The target was the bacillithiol system redox-active protein YtxJ from an unclassified *Paenibacillus*; the sequence shown may be only one domain of it. The binder was a nanobody, a single antibody domain that reaches its target mainly through three loops, CDR1, CDR2 and CDR3. The site posed a mixed chemical problem. Small and greasy side chains on one helix offered a surface for nonpolar contact, but acidic and basic groups surrounded them, and a glycine-containing loop lay at the edge. A binder had to cover the greasy part without crowding it or burying charge unpaired. Both the structures and the binding outcomes below were computed by a model; none was measured.

Target sequence: MIHVIQTLAELDAQIIQSQSIPTFIFKHSTRCGTSRNAHARVQQFIETITQEGHSFHLVMVRVIEEREISNEISRRFSIIHQSPQILLIRNGQLVWHASHQQIDPAQMRLALLGKL

Starting nanobody: QVQLQESGGGLVQPGGSLRLSCAASGRTDDIYASSWFRQAPGKEREFVAVASGSRGSAFYADSVQGRFTVSRDDAKNTVYLQMNSLKPEDTAVYYCAIFEFVRFLHAKIYWGQGTQVTVSS

A model of the two together, with the target as the first chain:
């Protein structure tokens, strides 16, 4: 359901397009229960915010299978790697992030709307 | 500071081809991605293609996948967009953009002035 980015060019495209459309990057592990719970909350956010009609992109990086991309995200945005972790990118810049239990649909909504 | 100049636009018939060029001048040693965008009259600027880093991988918008090819010539500090099988809906001003990551979360994007592509009978 959520698009998995698989190349650095795809990461570049998402960051560049964030000039027009705010973009969440969701880093998660398929091998971790905490990541599965976070995945369910992110899916709930997608369903809720889409019904409200707000524009956004949301893409996923599997931190083991796409390790190069996961590492590059940490390098480009100078952020300590966490899994699960969600980043909001706007205008090519990291404007908000959360990890683990802090990945919360209400907080993601406020971040998307610029209210954090 | 990087400055970009696009060239290669023009009028072409449907099914035809054009090759756009984007020459970069100034400091270019921190460039992580070179990309193309386009803007049709009355529409928002949209992503077309990106050539990532020094490794040569590329990513394309669905609307141009299989018809357009982005490439780089690092010796000339130039990025190209080869456009084949052109359609009237490809009519737009085409902009190149260079994406530079600087340390500590600062990203800088440089835009060209644009080159017109018109696909018409």
């Amino acid at each position: 359901m959520i698009h998995v980015i698989q190349t650095l060019a795809e990461l570049d495209a998402q960051i560049i397009q964030s000039q027009s459309i705010p973009t969440f990057i969701f880093k998660h592990s398929t091998r971790c229960g905490t990541s599965r719970n976070a995945h369910a909350r992110v899916q709930q956010f997608i369903e809720t915010i889409t019904q409200e009609g707000h524009s956004f992109h949301l893409v996923m990086v599997r931190v083991i299978e796409e390790r190069e991309i996961s590492n590059e995200i940490s390098r480009r945005f100078s952020i300590i790697h966490q899994s699960p972790q969600i980043l909001l990118i706007r205008n090519g810049q990291l404007v908000w992030h959360a990890s683990h239990q802090q990945i919360d649909p209400a907080q993601m909504r406020l971040a998307l709307l610029g209210k954090l | 500071q990087v400055q970009l100049q696009e060239s290669g636009g023009g009028l072409v018939q449907p099914g035809g081809s054009l090759r756009l060029s984007c020459a970069a001048s100034g400091r270019t040693d921190d460039i992580y991605a070179s990309s193309w965008f386009r803007q049709a009259p009355g529409k928002e600027r949209e992503f077309v293609a990106v050539a990532s880093g020094s490794r040569g991988s590329a990513f394309y918008a669905d609307s141009v996948q299989g018809r357009f090819t982005v490439s780089r010539d690092d010796a000339k500090n130039t990025v190209y967009l080869q456009m084949n099988s052109l359609k009237p809906e490809d009519t737009a001003v085409y902009y190149c953009a260079i994406f530079e990551f600087v340390r500590f979360l600062h990203a800088k994007i440089y835009w060209g002035q644009g080159t017109q592509v018109t696909v018409s009978s």

Residues are numbered sequentially along each chain, not by an antibody scheme. In the starting design, the binder's V50, S52 and F59 (CDR2) met the target helix around A9 and A13, while F99 (CDR3) covered I15 and I16. R55 (CDR2) formed a salt bridge with the target's E68. F101, L105 and I109 (CDR3) reached R76, F77 and Q19, respectively. This design was the first reference.

## S52R + I109P

In the reference, S52 in CDR2 sat against the target's A9, and I109 in CDR3 against Q19. Once the S52R + I109P variant was adopted, the binder was predicted to bind the target more loosely, so the reference stood. Neither new side chain was placed reliably. A long, charged arginine beside a small alanine may have fitted poorly, but the pair does not show which replacement did the harm.

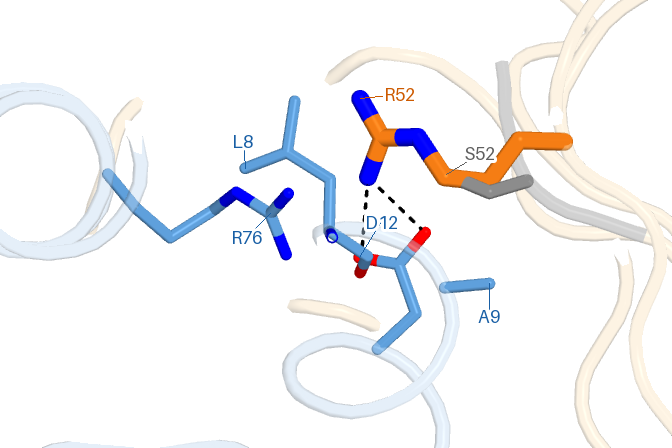
Close-up of S52R near the target's L8, A9, D12 and R76, with the old side chain in gray, the new one in orange and target residues in blue. Only one of the repeated predictions is pictured each time, with dashes for its possible hydrogen bonds; only those that persist from model to model count as bonds in the text.

## S35F

S35, in CDR1, made only slight contact with the target's I16. S35F: no change in binding, according to the prediction, and the reference was kept. The phenylalanine lay against D12 and I16, and the binder's I109 also gained contact with I16, but V50 lost its contact with A13. The gains and the loss may have offset one another.

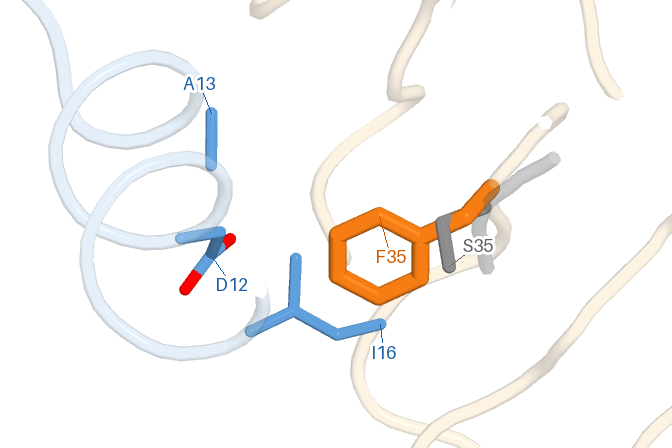
Close-up of S35F with the target's D12, A13 and I16.

## S35M + F101Y

This mutant replaced the same CDR1 serine, with its slight contact to I16, and F101 in CDR3, which lay against the target's R76. The S35M + F101Y variant probably bound less strongly in the model's estimate, and the reference was unchanged. No dependable position emerged for either new side chain. The contacts therefore do not explain the result or divide it between the two replacements.

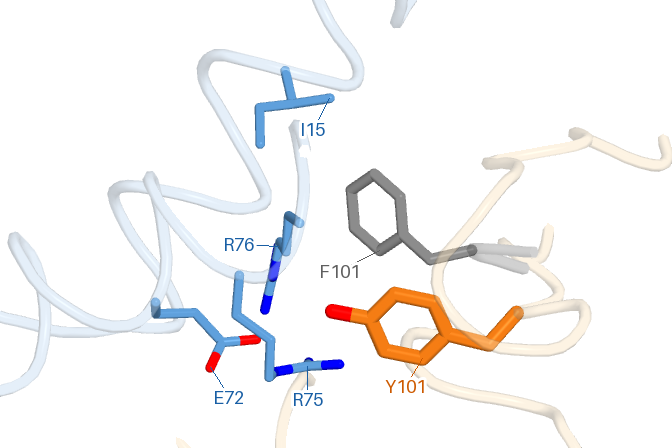
Close-up of F101Y, laid onto the earlier design's pose, with the target's I15, E72, R75 and R76.

## V50W

V50, in CDR2, nestled against two small target residues, A9 and A13. Once the V50W variant was adopted, the binder was predicted to bind the target far more loosely, and the reference remained in place. The tryptophan could not be positioned with confidence. Its much greater bulk was probably too large for a space that valine had suited.

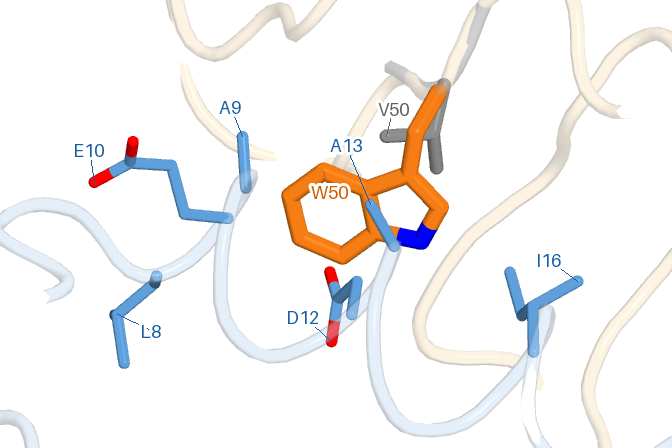
Close-up of V50W, laid onto the earlier design's pose, with the target's L8, A9, E10, D12, A13 and I16.

## F59D

F59, in CDR2, spread its aromatic ring over the target's A9, E10 and A13. F59D: a worse binder, by prediction, and the reference did not change. The aspartate had no trustworthy modelled position. The likely reason is the loss of a large nonpolar ring from a surface that includes two alanines.

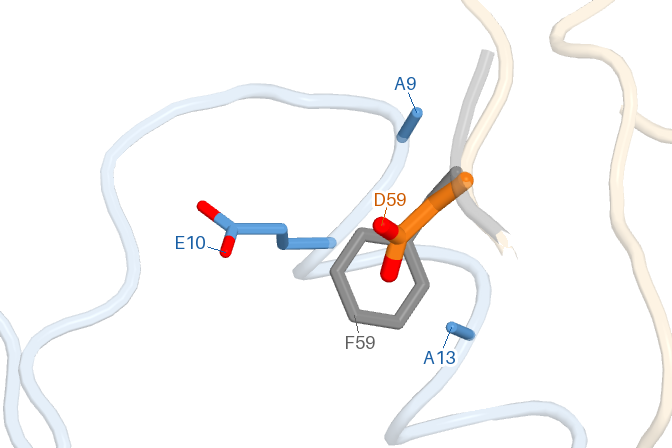
Close-up of F59D with the target's A9, E10 and A13.

## S52N

This mutant returned to S52, the CDR2 serine against the target's A9, and replaced it alone. The S52N variant probably bound less strongly, the model indicated, so the reference was retained. The asparagine's placement was uncertain. It is also polar, so size is the likelier difference: the spot may favor a side chain as small as serine.

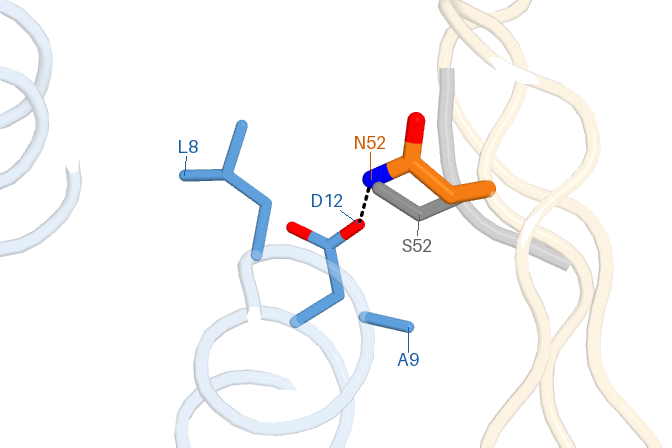
Close-up of S52N with the target's L8, A9 and D12.

## Y32T + F99R

Y32, in CDR1, lightly touched the target's D12 and R75. F99, in CDR3, covered the two isoleucines I15 and I16. Once the Y32T + F99R variant was adopted, the binder was predicted to bind the target far more loosely, and the reference held. Neither replacement settled into a reliable position. Putting a positive charge against isoleucines is a plausible cause, though the loss of the tyrosine may also have contributed.

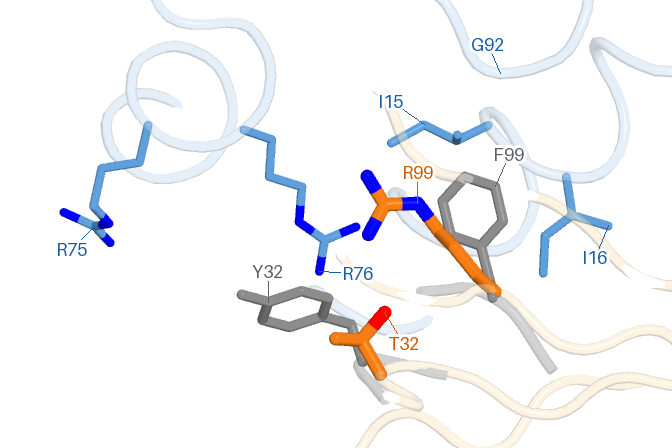
Close-up of Y32T and F99R with the target's I15, I16, R75, R76 and G92.

## F99S

Here F99 was replaced alone, again giving up its cover of the target's I15 and I16. F99S: a worse binder, the model predicted, and the reference stayed. The serine was not confidently placed. Being small and polar, it probably could not replace the nonpolar contact that phenylalanine had made with the isoleucines.

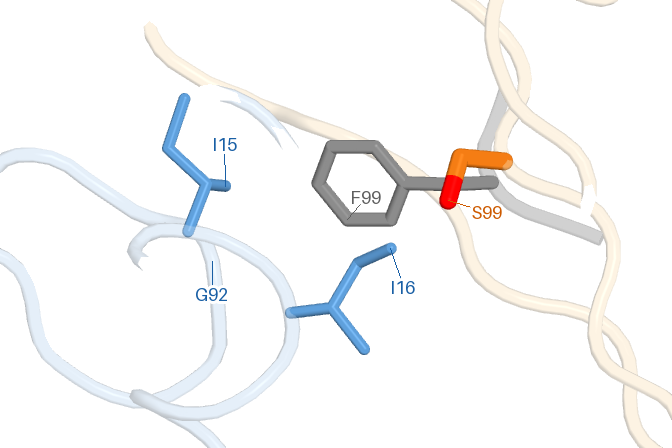
Close-up of F99S with the target's I15, I16 and G92.

## F101L

F101, the CDR3 phenylalanine against the target's R76, was next replaced by another nonpolar residue. The F101L variant probably bound less strongly, on the model's reckoning, and the reference was not displaced. The leucine's position was unclear, so the contacts offer no firm explanation.

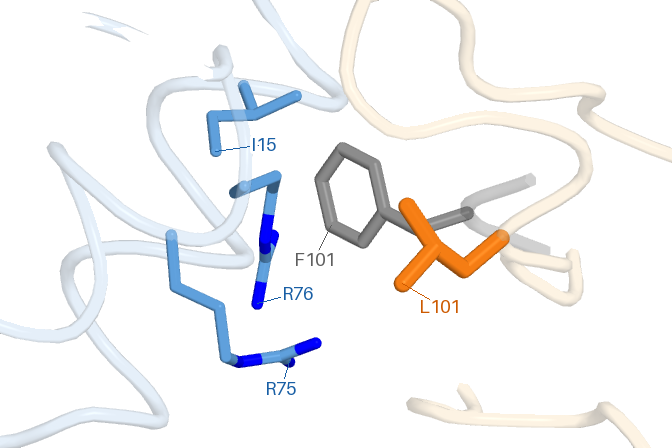
Close-up of F101L with the target's I15, R75 and R76.

## F101N

The same phenylalanine, with its contact to R76, now gave way to a polar side chain. Once the F101N variant was adopted, the binder was predicted to bind the target about as before, and the reference was kept. The asparagine made only marginal contact with R76, and the binder's L105 lost its contact with F77. Why this smaller, polar residue was tolerated when leucine was not is unexplained by the contacts.

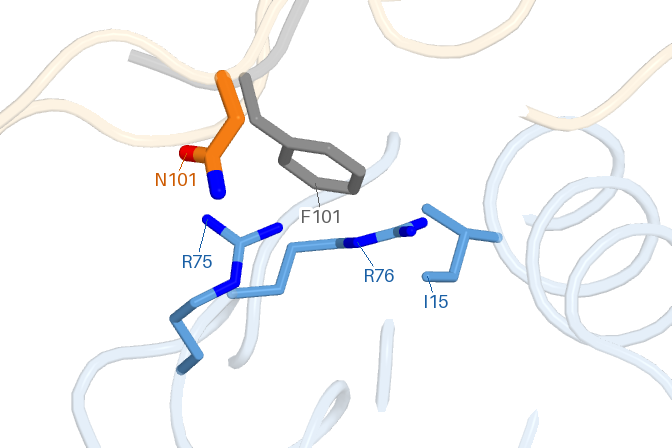
Close-up of F101N with the target's I15, R75 and R76.

## F59L

This replacement kept position 59 nonpolar but removed the ring that had covered the target's A9, E10 and A13. F59L: a worse binder, as predicted by the model, leaving the reference as it was. No firm position was found for the leucine. Greasiness alone was apparently not enough; the breadth of the aromatic ring probably mattered too.

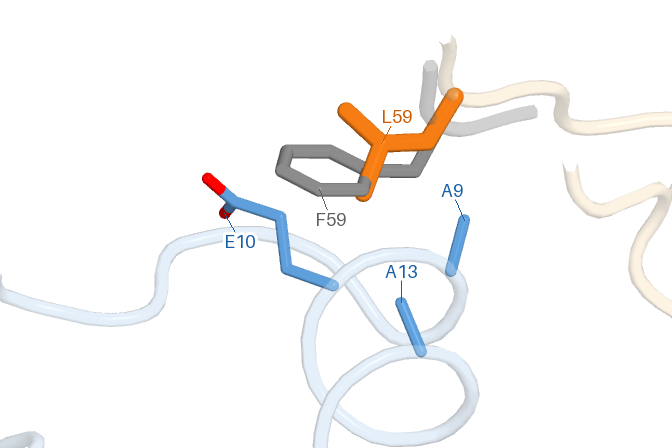
Close-up of F59L with the target's A9, E10 and A13.

## F59E

Glutamate then took the place of F59 over the same three target residues. The F59E variant probably bound less strongly, by the model's estimate, and the reference survived. The new side chain was poorly resolved. Like the other replacements here, it lacked the ring, and it also brought a negative charge toward the target's E10.

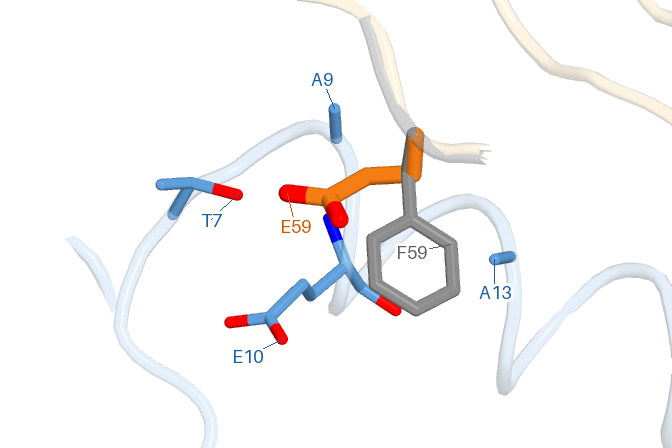
Close-up of F59E, laid onto the earlier design's pose, with the target's T7, A9, E10 and A13.

## F104Y

F104, in CDR3, made light contact with the target's S78. Once the F104Y variant was adopted, the binder was predicted to bind the target about as before, and the reference carried on. The tyrosine kept the light contact with S78, which fits the close similarity of the two aromatic side chains. Elsewhere, the salt bridge between the binder's R55 and the target's E68 disappeared without a clear predicted cost.

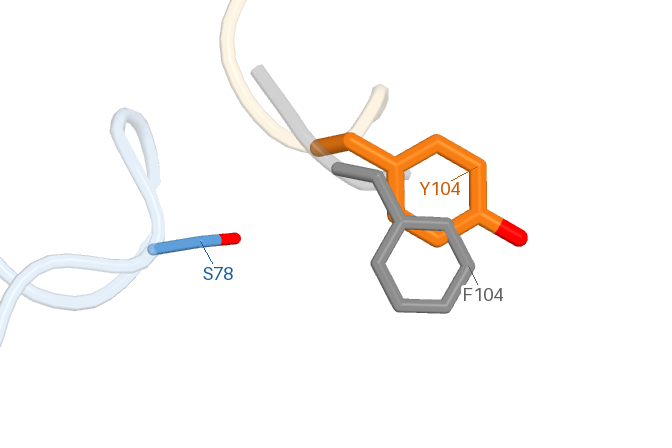
Close-up of F104Y with the target's S78.

## L105G + A107L

L105, in CDR3, lay against the target's F77, while A107, two residues along, lightly touched G92 and Q93. L105G + A107L: a better binder, by prediction, and this mutant became the new reference. G105 retained slight contacts with R76, F77, G92 and Q93, and L107 settled against G92. The larger nonpolar side chain at 107 may have helped, but the two replacements were not tested separately.

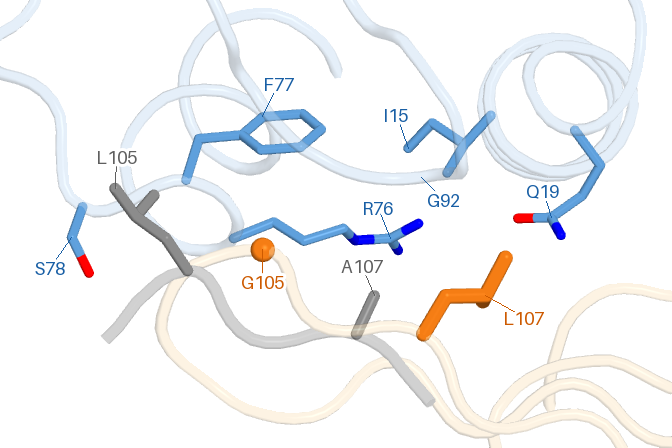
Close-up of L105G and A107L with the target's I15, Q19, R76, F77, S78 and G92.

## R55D

In the new reference, R55 in CDR2 still formed its salt bridge with the target's E68. The R55D variant probably bound more strongly, the model suggested, and it became the reference in turn. D55 lay against L8, with its negative charge near that of E68. The binder's I31 gained contact with R75 and S52 with L8, while S52 lost a hydrogen bond to D12 and I109 its contact with Q19. Charge pairing would have favored arginine, so the contacts do not readily explain the gain.

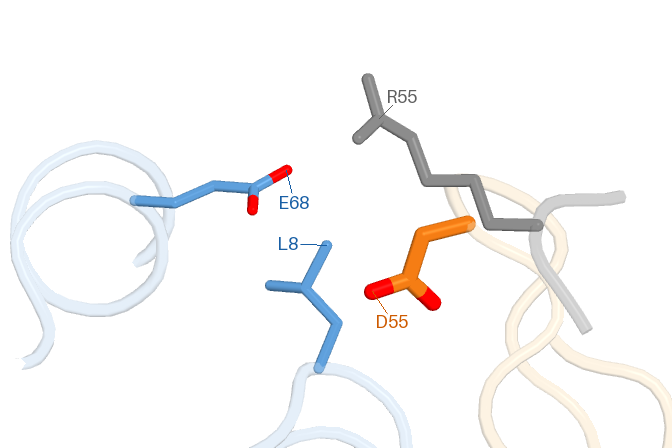
Close-up of R55D with the target's L8 and E68.

## D55Y

D55, now against the target's L8 and near E68, was replaced by a large aromatic residue. Once the D55Y variant was adopted, the binder was predicted to bind the target far more loosely, so the reference with D55 stood. The tyrosine held no steady contact with the target. S52 regained its hydrogen bond to D12 and I109 its contact with Q19, but I31 lost R75, S52 lost L8 and L107 lost Q19. Those losses may have contributed.

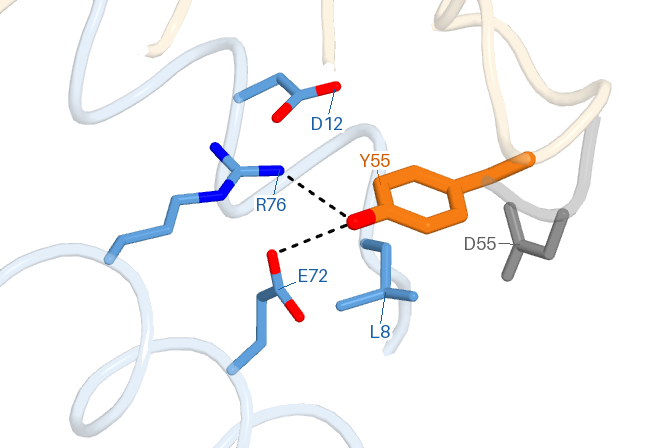
Close-up of D55Y with the target's L8, D12, E72 and R76.

## S35E + F59R

In this reference, S35 had no steady contact with the target, while F59 still covered A9, E10 and A13. S35E + F59R: a far worse binder, in the model's prediction, and the reference was unchanged. Neither side chain was placed dependably. Loss of the ring at 59 is a likely contributor, but the effect of S35E cannot be separated from it.

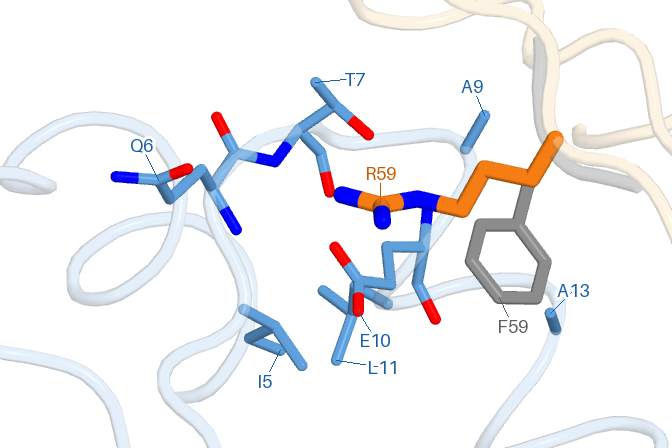
Close-up of F59R, laid onto the earlier design's pose, with the target's I5, Q6, T7, A9, E10, L11 and A13.

## Overall best design

The best design carried L105G, A107L and R55D, and was predicted to bind far better than the starting nanobody. Its modelled interface was moderately confident.

Final nanobody: QVQLQESGGGLVQPGGSLRLSCAASGRTDDIYASSWFRQAPGKEREFVAVASGSDGSAFYADSVQGRFTVSRDDAKNTVYLQMNSLKPEDTAVYYCAIFEFVRFGHLKIYWGQGTQVTVSS

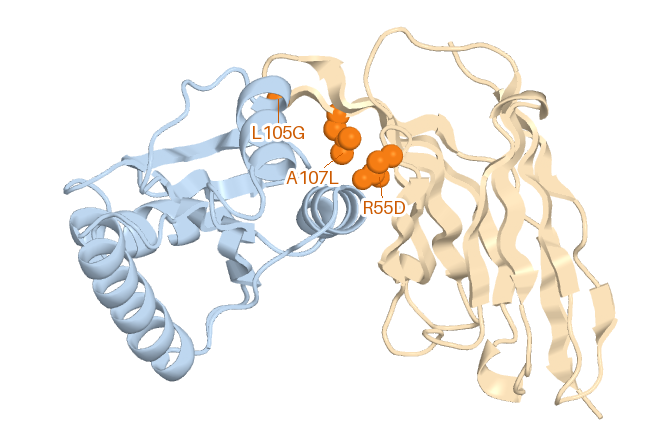
The whole final complex, with the target in pale blue, the binder in pale orange and the side chains that differ from the start as orange spheres.

## What this target wants from a binder

The predictions favor a nonpolar core over the target's first helix. Position 59 should stay phenylalanine: aspartate, glutamate and leucine each weakened predicted binding, as did arginine in a pair. Position 99 also favors phenylalanine against the isoleucines, and serine there was worse. Beside A9, small side chains are preferred: valine at 50 rather than tryptophan, and serine at 52 rather than asparagine.

Position 55 favored aspartate over arginine and strongly disfavored tyrosine, for reasons the contacts leave open. In CDR3, glycine at 105 with leucine at 107 was favorable as a pair. Position 101 follows no simple rule, since asparagine was tolerated and leucine was not. Phenylalanine at 35 and tyrosine at 104 appeared neutral. The main things to avoid are bulk against the alanines and polar or charged replacements for the phenylalanines at 59 and 99.